# Antibody Fv variants against ribonuclease Sa3

Target, guanyl-specific ribonuclease Sa3: MFWTGLVPSGSELRRALFKLGLATALASGLATVPALAKPPAAVEQAVALARLPAEAQTMHQLILGGGPFPYAKDGSVFGNFERRLPPRPRGQYREYTVTTPGARNRGARRIVCGGLPPTRPETCFYTDDHYASFRRIEP

Starting Fv, numbered sequentially along each chain: VH: QVQLVQSGAEVKKPGSSVKVSCKASGGSIKSSVVIYSWVRQAPGQGLEWMGGILLGFDKTNYAQKFQGRVTITADESTSTAYMELSSLRSEDTAVYYCARFDVARKDTVWGQGTTVTVSS VL: DIQMTQSPSSVSTSVGDRVTITCRASQDVINLLAWYQQKPGKAPKLLIYDASTLQSGVPSRFSGSGSGTDFTLTISTLQPEDFATYYCQQNYKSVRTFGGGTKVDIK

A model of the two together, with the target as the first chain:
């Protein structure tokens, strides 16, 4: 099924699917909704938290603790405008920097978490390529 | 339960520096992410956050008011955090608290406070 | 730095009364707000974190609410041990800030 491994609990995923999947599928004019819109989020892979870099594991703990965060942009709303993650209402994704050892800038590593409140996110995703691809974090 | 014990009271002259220590002991002090914060309280006044250090990230943050005068460090091998305040003035007379926040446990522990008096 | 404005600065009240204290942030702090209690000569004690979650061991007569910029601490039925000064603190930015405090005194 198109949301295996990405299905957060709760109504957020269902509302998001109306915006992404149904618009592309329901123009068929059939009495049927296509078997529930196939093209979900682009996130296809999961990764265990323990297999992520130590810096990602620490940031994940900081997110659950509510900070403080190393960078000014940490905790900012992530818009998901390119729809690489499962859809959520605006303001329900937040981004966080995962420190890259030796880097003089924020680098390309991030965690993006969805759900409210931010200290109890429903799901979190890891990227090491500046939001170009994501893997879902399994705690 | 983790306990924090701070160094003793100090009397300082204007223009000098003070370094206050905060040693963690007891309980389970090992943790994945720990934040030490320093908070001061002048007589009859409210709490004022000065700065903190995020262990594991080697990151420190300071309130703008203290930027350039305060240095916060920690020694993980001795479980001790330090706060040094330089160029002391009479308005720096206060009780200085350290606080330790354990992110995983969502638990904050406070030291007993260190009175610093700045007078001629 | 985020400014936290706490109101009232003091309240004179009686055992059994309901006490409401407010805290306003100069910018959105989501739910990342804590409430502390401090008695004279003592270090502060954490009561509530994440706006509404009671710390372990805190009596249920304490409650917190709010999000964004406006937050409230409520003591539903004041007890003798609740006479103290209360502070909010935002935990959204790495530079934390406290509110100015609310002294709750016996009438």
């Amino acid at each position: 099924m198109f949301w295996t491994g990405l299905v957060p609990s709760g109504s957020e995923l269902r509302r998001a699917l109306f915006k992404l999947g149904l618009a592309t599928a329901l123009a068929s004019g059939l009495a049927t909704v296509p078997a529930l819109a196939k093209p979900p989020a682009a996130v296809e892979q999961a990764v265990a938290l323990a297999r992520l870099p130590a810096e990602a594991q620490t940031m994940h703990q900081l997110i659950l603790g509510g900070g403080p965060f190393p960078y000014a942009k940490d905790g900012s709303v992530f818009g998901n405008f390119e729809r690489r993650l499962p859809p959520r209402p605006r303001g329900q994704y937040r981004e966080y920097t995962v420190t890259t050892p030796g880097a003089r800038n924020r680098g390309a590593r991030r965690i993006v978490c969805g759900g409210l409140p931010p200290t109890r996110p429903e799901t979190c995703f890891y990227t090491d390529d500046h939001y170009a691809s994501f893997r879902r974090i399994e705690p | 339960q983790v306990q924090l014990v701070q160094s003793g009271a100090e009397v300082k002259k204007p223009g000098s520096s003070v370094k206050v220590s905060c040693k963690a002991s007891g309980g389970s002090i090992k943790s994945s992410v720990v934040i030490y914060s320093w908070v001061r309280q002048a007589p009859g006044q409210g709490l004022e956050w000065m700065g903190g250090i995020l262990l594991g990230f080697d990151k420190t943050n300071y309130a703008q008011k203290f930027q350039g005068r305060v240095t916060i460090t920690a020694d993980e091998s001795t479980s001790t955090a330090y706060m040094e305040l330089s160029s002391l003035r009479s308005e720096d007379t206060a009780v200085y608290y350290c606080a330790r926040f354990d992110v995983a446990r969502k638990d904050t522990v406070w030291g007993q406070g260190t009175t610093v008096t700045v007078s001629s | 730095d985020i400014q936290m404005t706490q109101s009232p600065s003091s309240v004179s009240t009686s055992v059994g009364d309901r006490v409401t204290i407010t805290c306003r942030a100069s910018q959105d702090v989501i739910n990342l707000l804590a409430w502390y209690q401090q008695k004279p000569g003592k270090a502060p004690k954490l009561l509530i974190y994440d706006a509404s979650t009671l710390q372990s061991g805190v009596p249920s007569r304490f409650s917190g609410s709010g999000s964004g910029t406006d937050f409230t601490l409520t003591i539903s039925t004041l007890q003798p041990e609740d006479f103290a000064t209360y502070y909010c603190q935002q935990n959204y930015k790495s530079v934390r800030t406290f509110g100015g405090g609310t002294k709750v005194d016996i009438k």

All structures and binding outcomes were computational predictions, and none was measured.

## Loops facing target Gln61, Phe69 and Thr119

The first candidate changed heavy-chain Ser32 to Tyr and light-chain Asp50 to Leu. Ser32 had hydrogen-bonded to target Gln61, while Asp50 had hydrogen-bonded to and packed against target Thr119. Predicted affinity was lower than for the starting baseline. No reliable pose emerged, so the effects of added bulk and lost polar groups could not be separated.

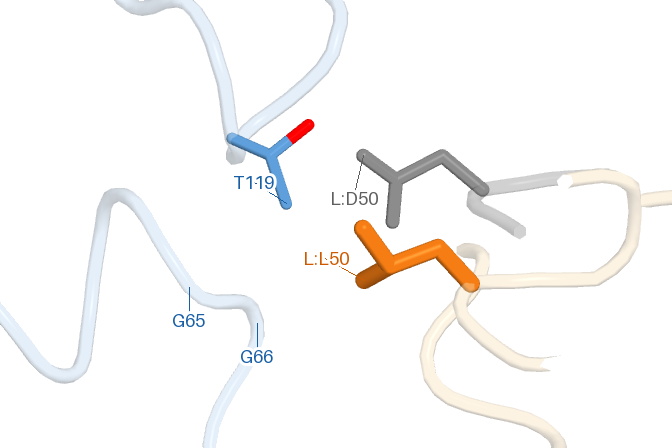
Light-chain Asp50 to Leu near target Gly65, Gly66 and Thr119, with the old side chain gray, the new one orange and target residues blue. These views use one predicted model apiece and draw its polar contacts as dashes; the text goes by what most predictions agree on, which may be fewer bonds.

Heavy-chain Ser32 to Arg was paired with light-chain Ser94 to Lys, replacing serines that had hydrogen-bonded to target Gln61 and the target Phe69 backbone, respectively. The calculation disfavored the pair. The complex could not be modelled confidently, and either long, charged side chain may have been hard to accommodate.

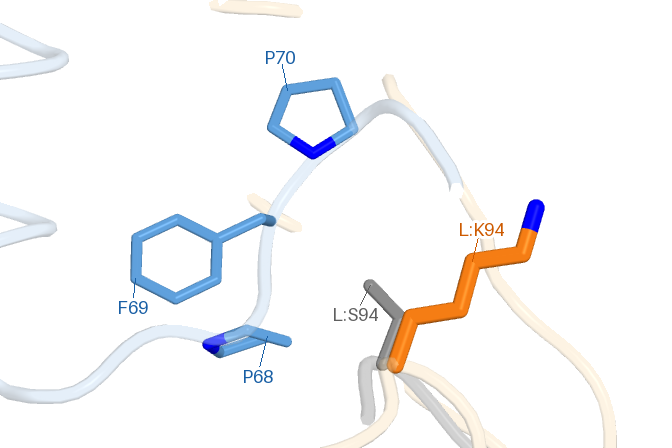
Light-chain Ser94 to Lys, overlaid on the earlier pose, near target Pro68, Phe69 and Pro70.

Another candidate combined heavy-chain Val33 to Tyr with heavy-chain Lys59 to Met. Val33 had rested against target Thr58, Gln61 and Leu62, whereas Lys59 had only grazed target Pro70 and Tyr71. Predicted binding was reduced, and the pose was uncertain. A tyrosine ring might have crowded the target helix, but neither change was tested alone.

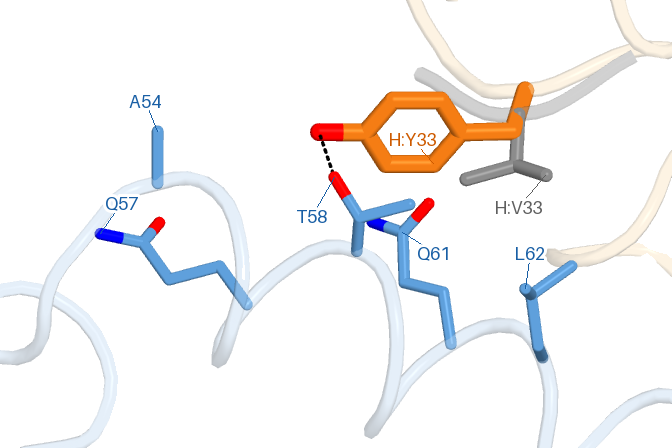
Heavy-chain Val33 to Tyr beside target Thr58, Gln61 and Leu62.

In CDR-L3, light-chain Tyr92 to Phe accompanied light-chain Ser94 to Ala. Tyr92 had made marginal contact with target Phe69, Gly75 and Arg94, and Ser94 had bonded to the Phe69 backbone. The pair was expected to enhance affinity and became the baseline. In a shifted pose, Phe92 packed against target Phe69, Asp74 and Gly75, and both new residues formed backbone-to-backbone hydrogen bonds with Phe69. Light-chain Lys93 gained a bond to the target Ala72 backbone, while light-chain Asp50 lost its packing against Thr119. Removing the hydroxyls may have let the loop settle closer, although the benefit could not be assigned to either change.

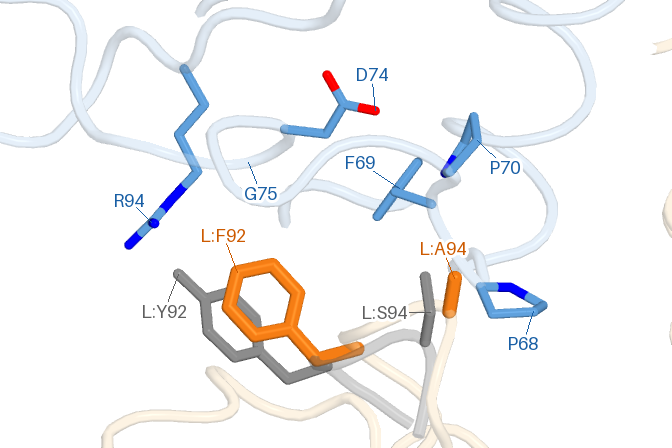
Light-chain Tyr92 to Phe and Ser94 to Ala near target Phe69, Asp74 and Gly75.

## Contacts around target Thr58, Gly66 and Pro70

Heavy-chain Phe57 to Tyr was tested with light-chain Ile30 to Glu. In the baseline, Phe57 lay against target Thr58, and Ile30 against target Arg94 and Pro118. Predicted affinity was much lower. No dependable pose was obtained, and this candidate alone did not show which added polar group was poorly tolerated.

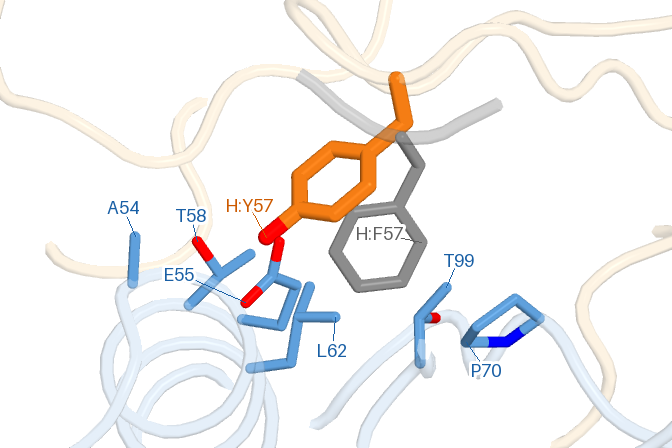
Heavy-chain Phe57 to Tyr, overlaid on the earlier pose, near target Thr58, Leu62 and Pro70.

Light-chain Leu32 to Ser and Asp50 to Asn altered a residue packed against target Gly66 and one in light contact with target Thr119. Predicted binding was essentially unchanged, and the baseline was kept. The pose shifted, with Ser32 hydrogen-bonding to the Gly66 backbone and Asn50 brushing target Leu64, Gly65 and Gly66. The new bond may have offset the lost packing.

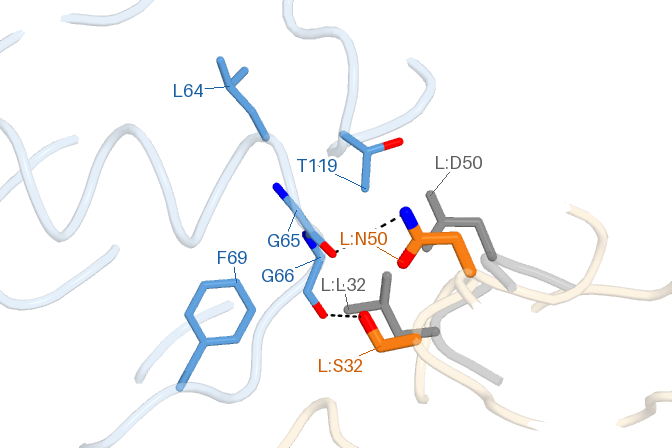
Light-chain Leu32 to Ser and Asp50 to Asn near target Leu64, Gly65, Gly66 and Thr119.

Heavy-chain Val33 to Thr was combined with light-chain Asn31 to Gln. Val33 had packed against target Thr58 and Gln61 and bonded to Gln61 through its backbone; Asn31 had skimmed target Pro117 and Pro118. The calculation showed no clear preference, so neither change was retained. Thr33, similar in shape to valine, traded packing against Gln61 for an additional hydrogen bond to it, and Gln31 made no stable contact. Heavy-chain Lys59 gained packing against target Tyr71, and heavy-chain Asn61 bonded to the target Pro70 backbone. These gains and losses apparently balanced.

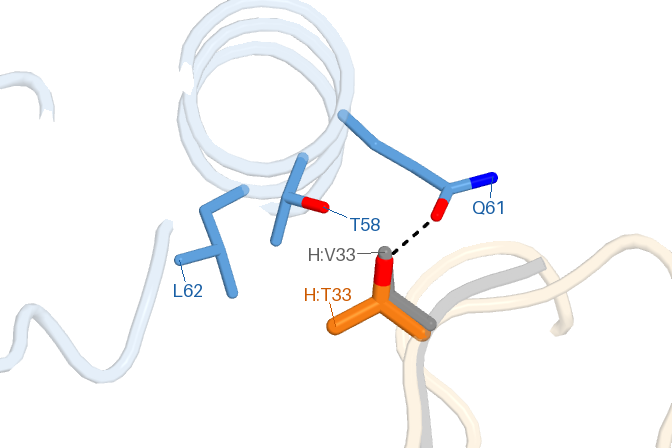
Heavy-chain Val33 to Thr beside target Thr58, Gln61 and Leu62.

The single change of heavy-chain Lys59 to Asn shortened a side chain that had rested on target Pro70. Predicted affinity stayed about level, and the baseline stood. Asn59 scarcely reached the proline, suggesting that this contact contributed little.

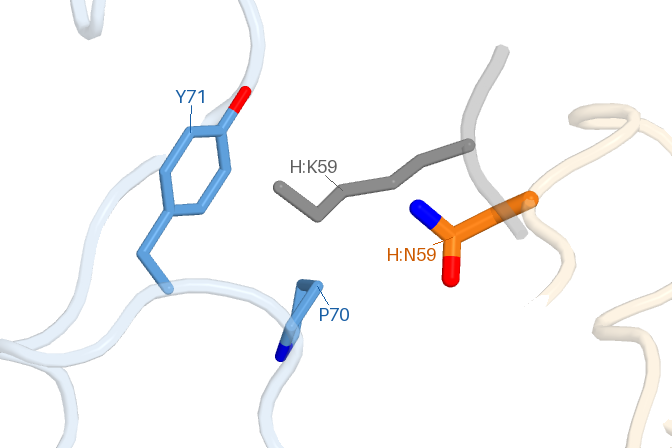
Heavy-chain Lys59 to Asn near target Pro70 and Tyr71.

## CDR-L1 against target Arg94 and Pro118

Light-chain Ile30 to Glu was then examined alone, at the site packed against target Arg94 and Pro118. It was expected to reduce affinity sharply and yielded no credible pose. Although glutamate could in principle pair with arginine, the site probably needed nonpolar contact with the proline ring and the arginine's hydrocarbon stem. This change was sufficient to account for the earlier loss alongside heavy-chain Tyr57.

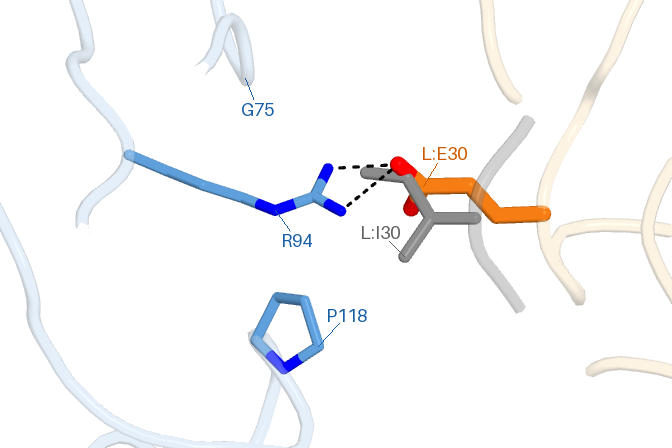
Light-chain Ile30 to Glu near target Gly75, Arg94 and Pro118.

Light-chain Ile30 to Val removed one carbon from the same side chain contacting Arg94 and Pro118. The calculation strongly disfavored it. The pose was again unresolved, but the result suggested that reach mattered as well as hydrophobicity.

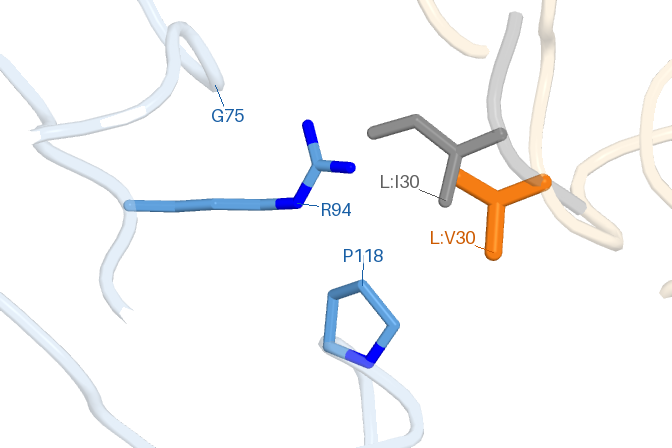
Light-chain Ile30 to Val near target Gly75, Arg94 and Pro118.

## Heavy-chain loops at the target helix and Pro68

Heavy-chain Ile35 to Leu moved the branch point of a side chain lying against target Pro68. Predicted binding was improved, and this candidate became the baseline. Leu35 kept that contact, heavy-chain Leu54 joined it on Pro68, and heavy-chain Val33 and Phe57 gained packing against target Leu62. Val33 lost its packing against Thr58 and Gln61, and light-chain Phe92 lost its backbone bond to Phe69. Leucine's shape may have allowed a better nonpolar fit around Pro68 and Leu62.

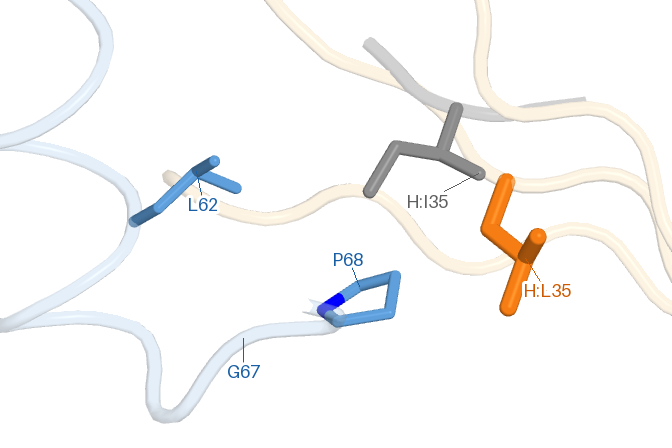
Heavy-chain Ile35 to Leu near target Leu62, Gly67 and Pro68.

Heavy-chain Gly56 to Val added a side chain where there had been no stable target contact. Predicted affinity fell, and Gly56 was kept. Val56 packed against target Thr58 and heavy-chain Val33 regained contact with Gln61, but heavy-chain Phe101 lost its packing on Pro68. That loss, or strain from replacing a flexible glycine, may have outweighed the additions.

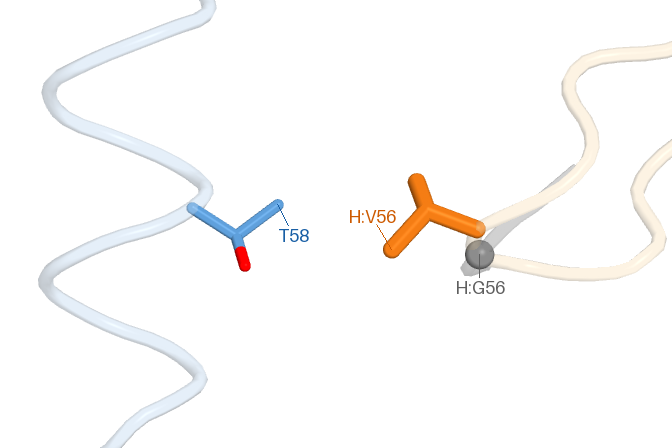
Heavy-chain Gly56 to Val beside target Thr58.

Heavy-chain Ser32 to Gly removed the hydroxyl that had bonded to target Gln61. Predicted binding was about the same, leaving the baseline in place. Gly32 made no lasting contact, so the bond appeared dispensable.

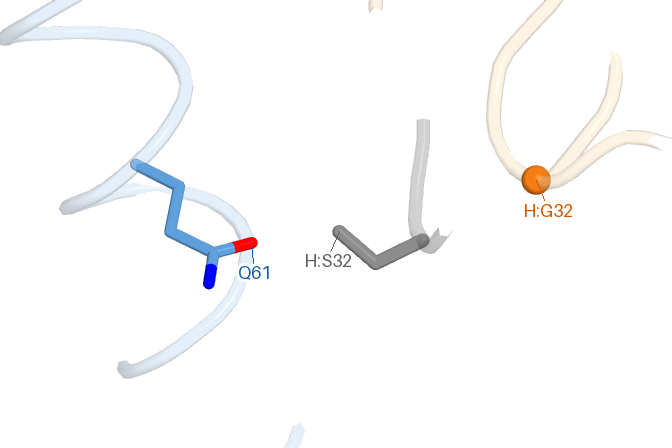
Heavy-chain Ser32 to Gly beside target Gln61.

## CDR-H2 and the light-chain edge

Heavy-chain Phe57 to Tyr was revisited with light-chain Ser52 to Asp. Phe57 had packed against target Thr58, Leu62 and Pro70, while Ser52 had no consistent target contact. The calculation favored the pair, and both were carried forward. Tyr57 preserved the ring's contacts, and Asp52 just reached target Arg120. A weak charge attraction was possible, but the contacts did not clearly explain the gain or identify its source.

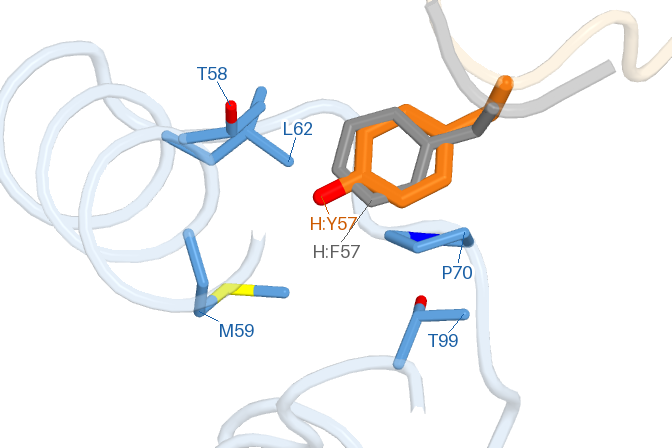
Heavy-chain Phe57 to Tyr near target Thr58, Leu62 and Pro70.

Light-chain Ile30 to Leu replaced the residue against target Arg94 and Pro118 with its isomer. Predicted affinity was higher, and the change was adopted. Leu30 retained both contacts, light-chain Asn31 gained packing on Pro118, and light-chain Phe92 packed against Asp74, while heavy-chain Val33 lost its packing on Leu62. Leucine probably supplied the nonpolar bulk missing from valine and glutamate in a shape that seated neighboring residues better.

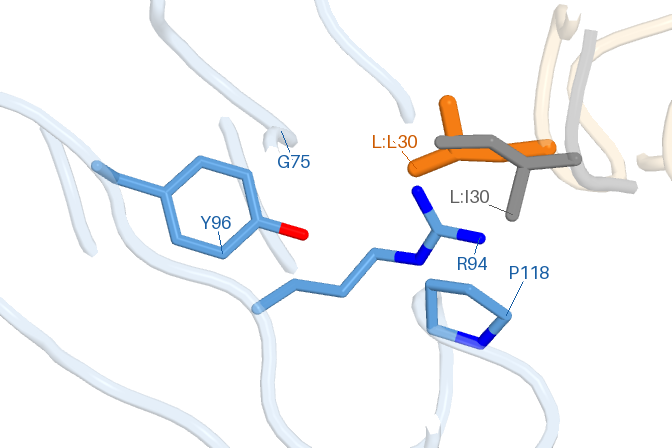
Light-chain Ile30 to Leu near target Arg94, Tyr96 and Pro118.

## Preferences of the target

The last candidate was the best overall, with a confidently modelled interface and far higher predicted affinity than the start. It carried heavy-chain Leu35 and Tyr57 and light-chain Leu30, Asp52, Phe92 and Ala94.

Final Fv: VH: QVQLVQSGAEVKKPGSSVKVSCKASGGSIKSSVVLYSWVRQAPGQGLEWMGGILLGYDKTNYAQKFQGRVTITADESTSTAYMELSSLRSEDTAVYYCARFDVARKDTVWGQGTTVTVSS VL: DIQMTQSPSSVSTSVGDRVTITCRASQDVLNLLAWYQQKPGKAPKLLIYDADTLQSGVPSRFSGSGSGTDFTLTISTLQPEDFATYYCQQNFKAVRTFGGGTKVDIK

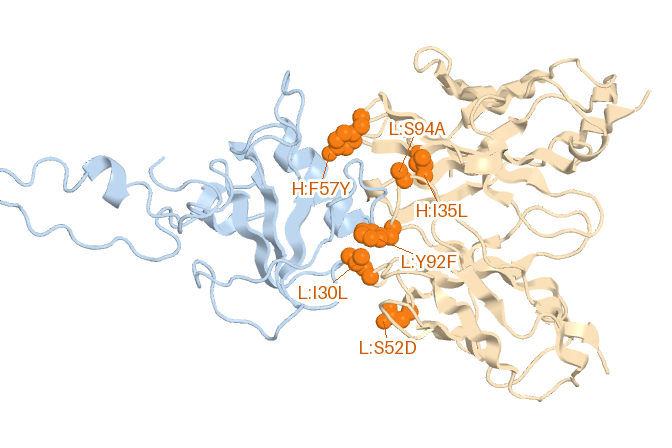
The final complex, with the target pale blue, the binder pale orange and side chains differing from the start as orange spheres.

The predictions favored closely fitted nonpolar packing. Leucine was preferred at light-chain 30, against target Arg94 and Pro118, and at heavy-chain 35, which shared target Pro68 with heavy-chain Leu54 and Phe101. An aromatic ring at heavy-chain 57 covered target Thr58, Leu62 and Pro70. Light-chain Phe92, favored together with the small Ala94, lay against target Phe69, Asp74 and Gly75.

Polar contacts in the final model included light-chain Asp28 with target Arg94, light-chain Asn31 and Asp50 with target Thr119, and heavy-chain Lys106 and light-chain Lys93 with the target backbone. Heavy-chain 32 and 59 tolerated smaller residues.

The calculations argued most strongly against glutamate or valine at light-chain 30, and also against valine at heavy-chain 56. Large residues at heavy-chain 32 or 33, leucine at light-chain 50 and lysine at light-chain 94 appeared only in disfavored pairs, so the case for avoiding each was less certain.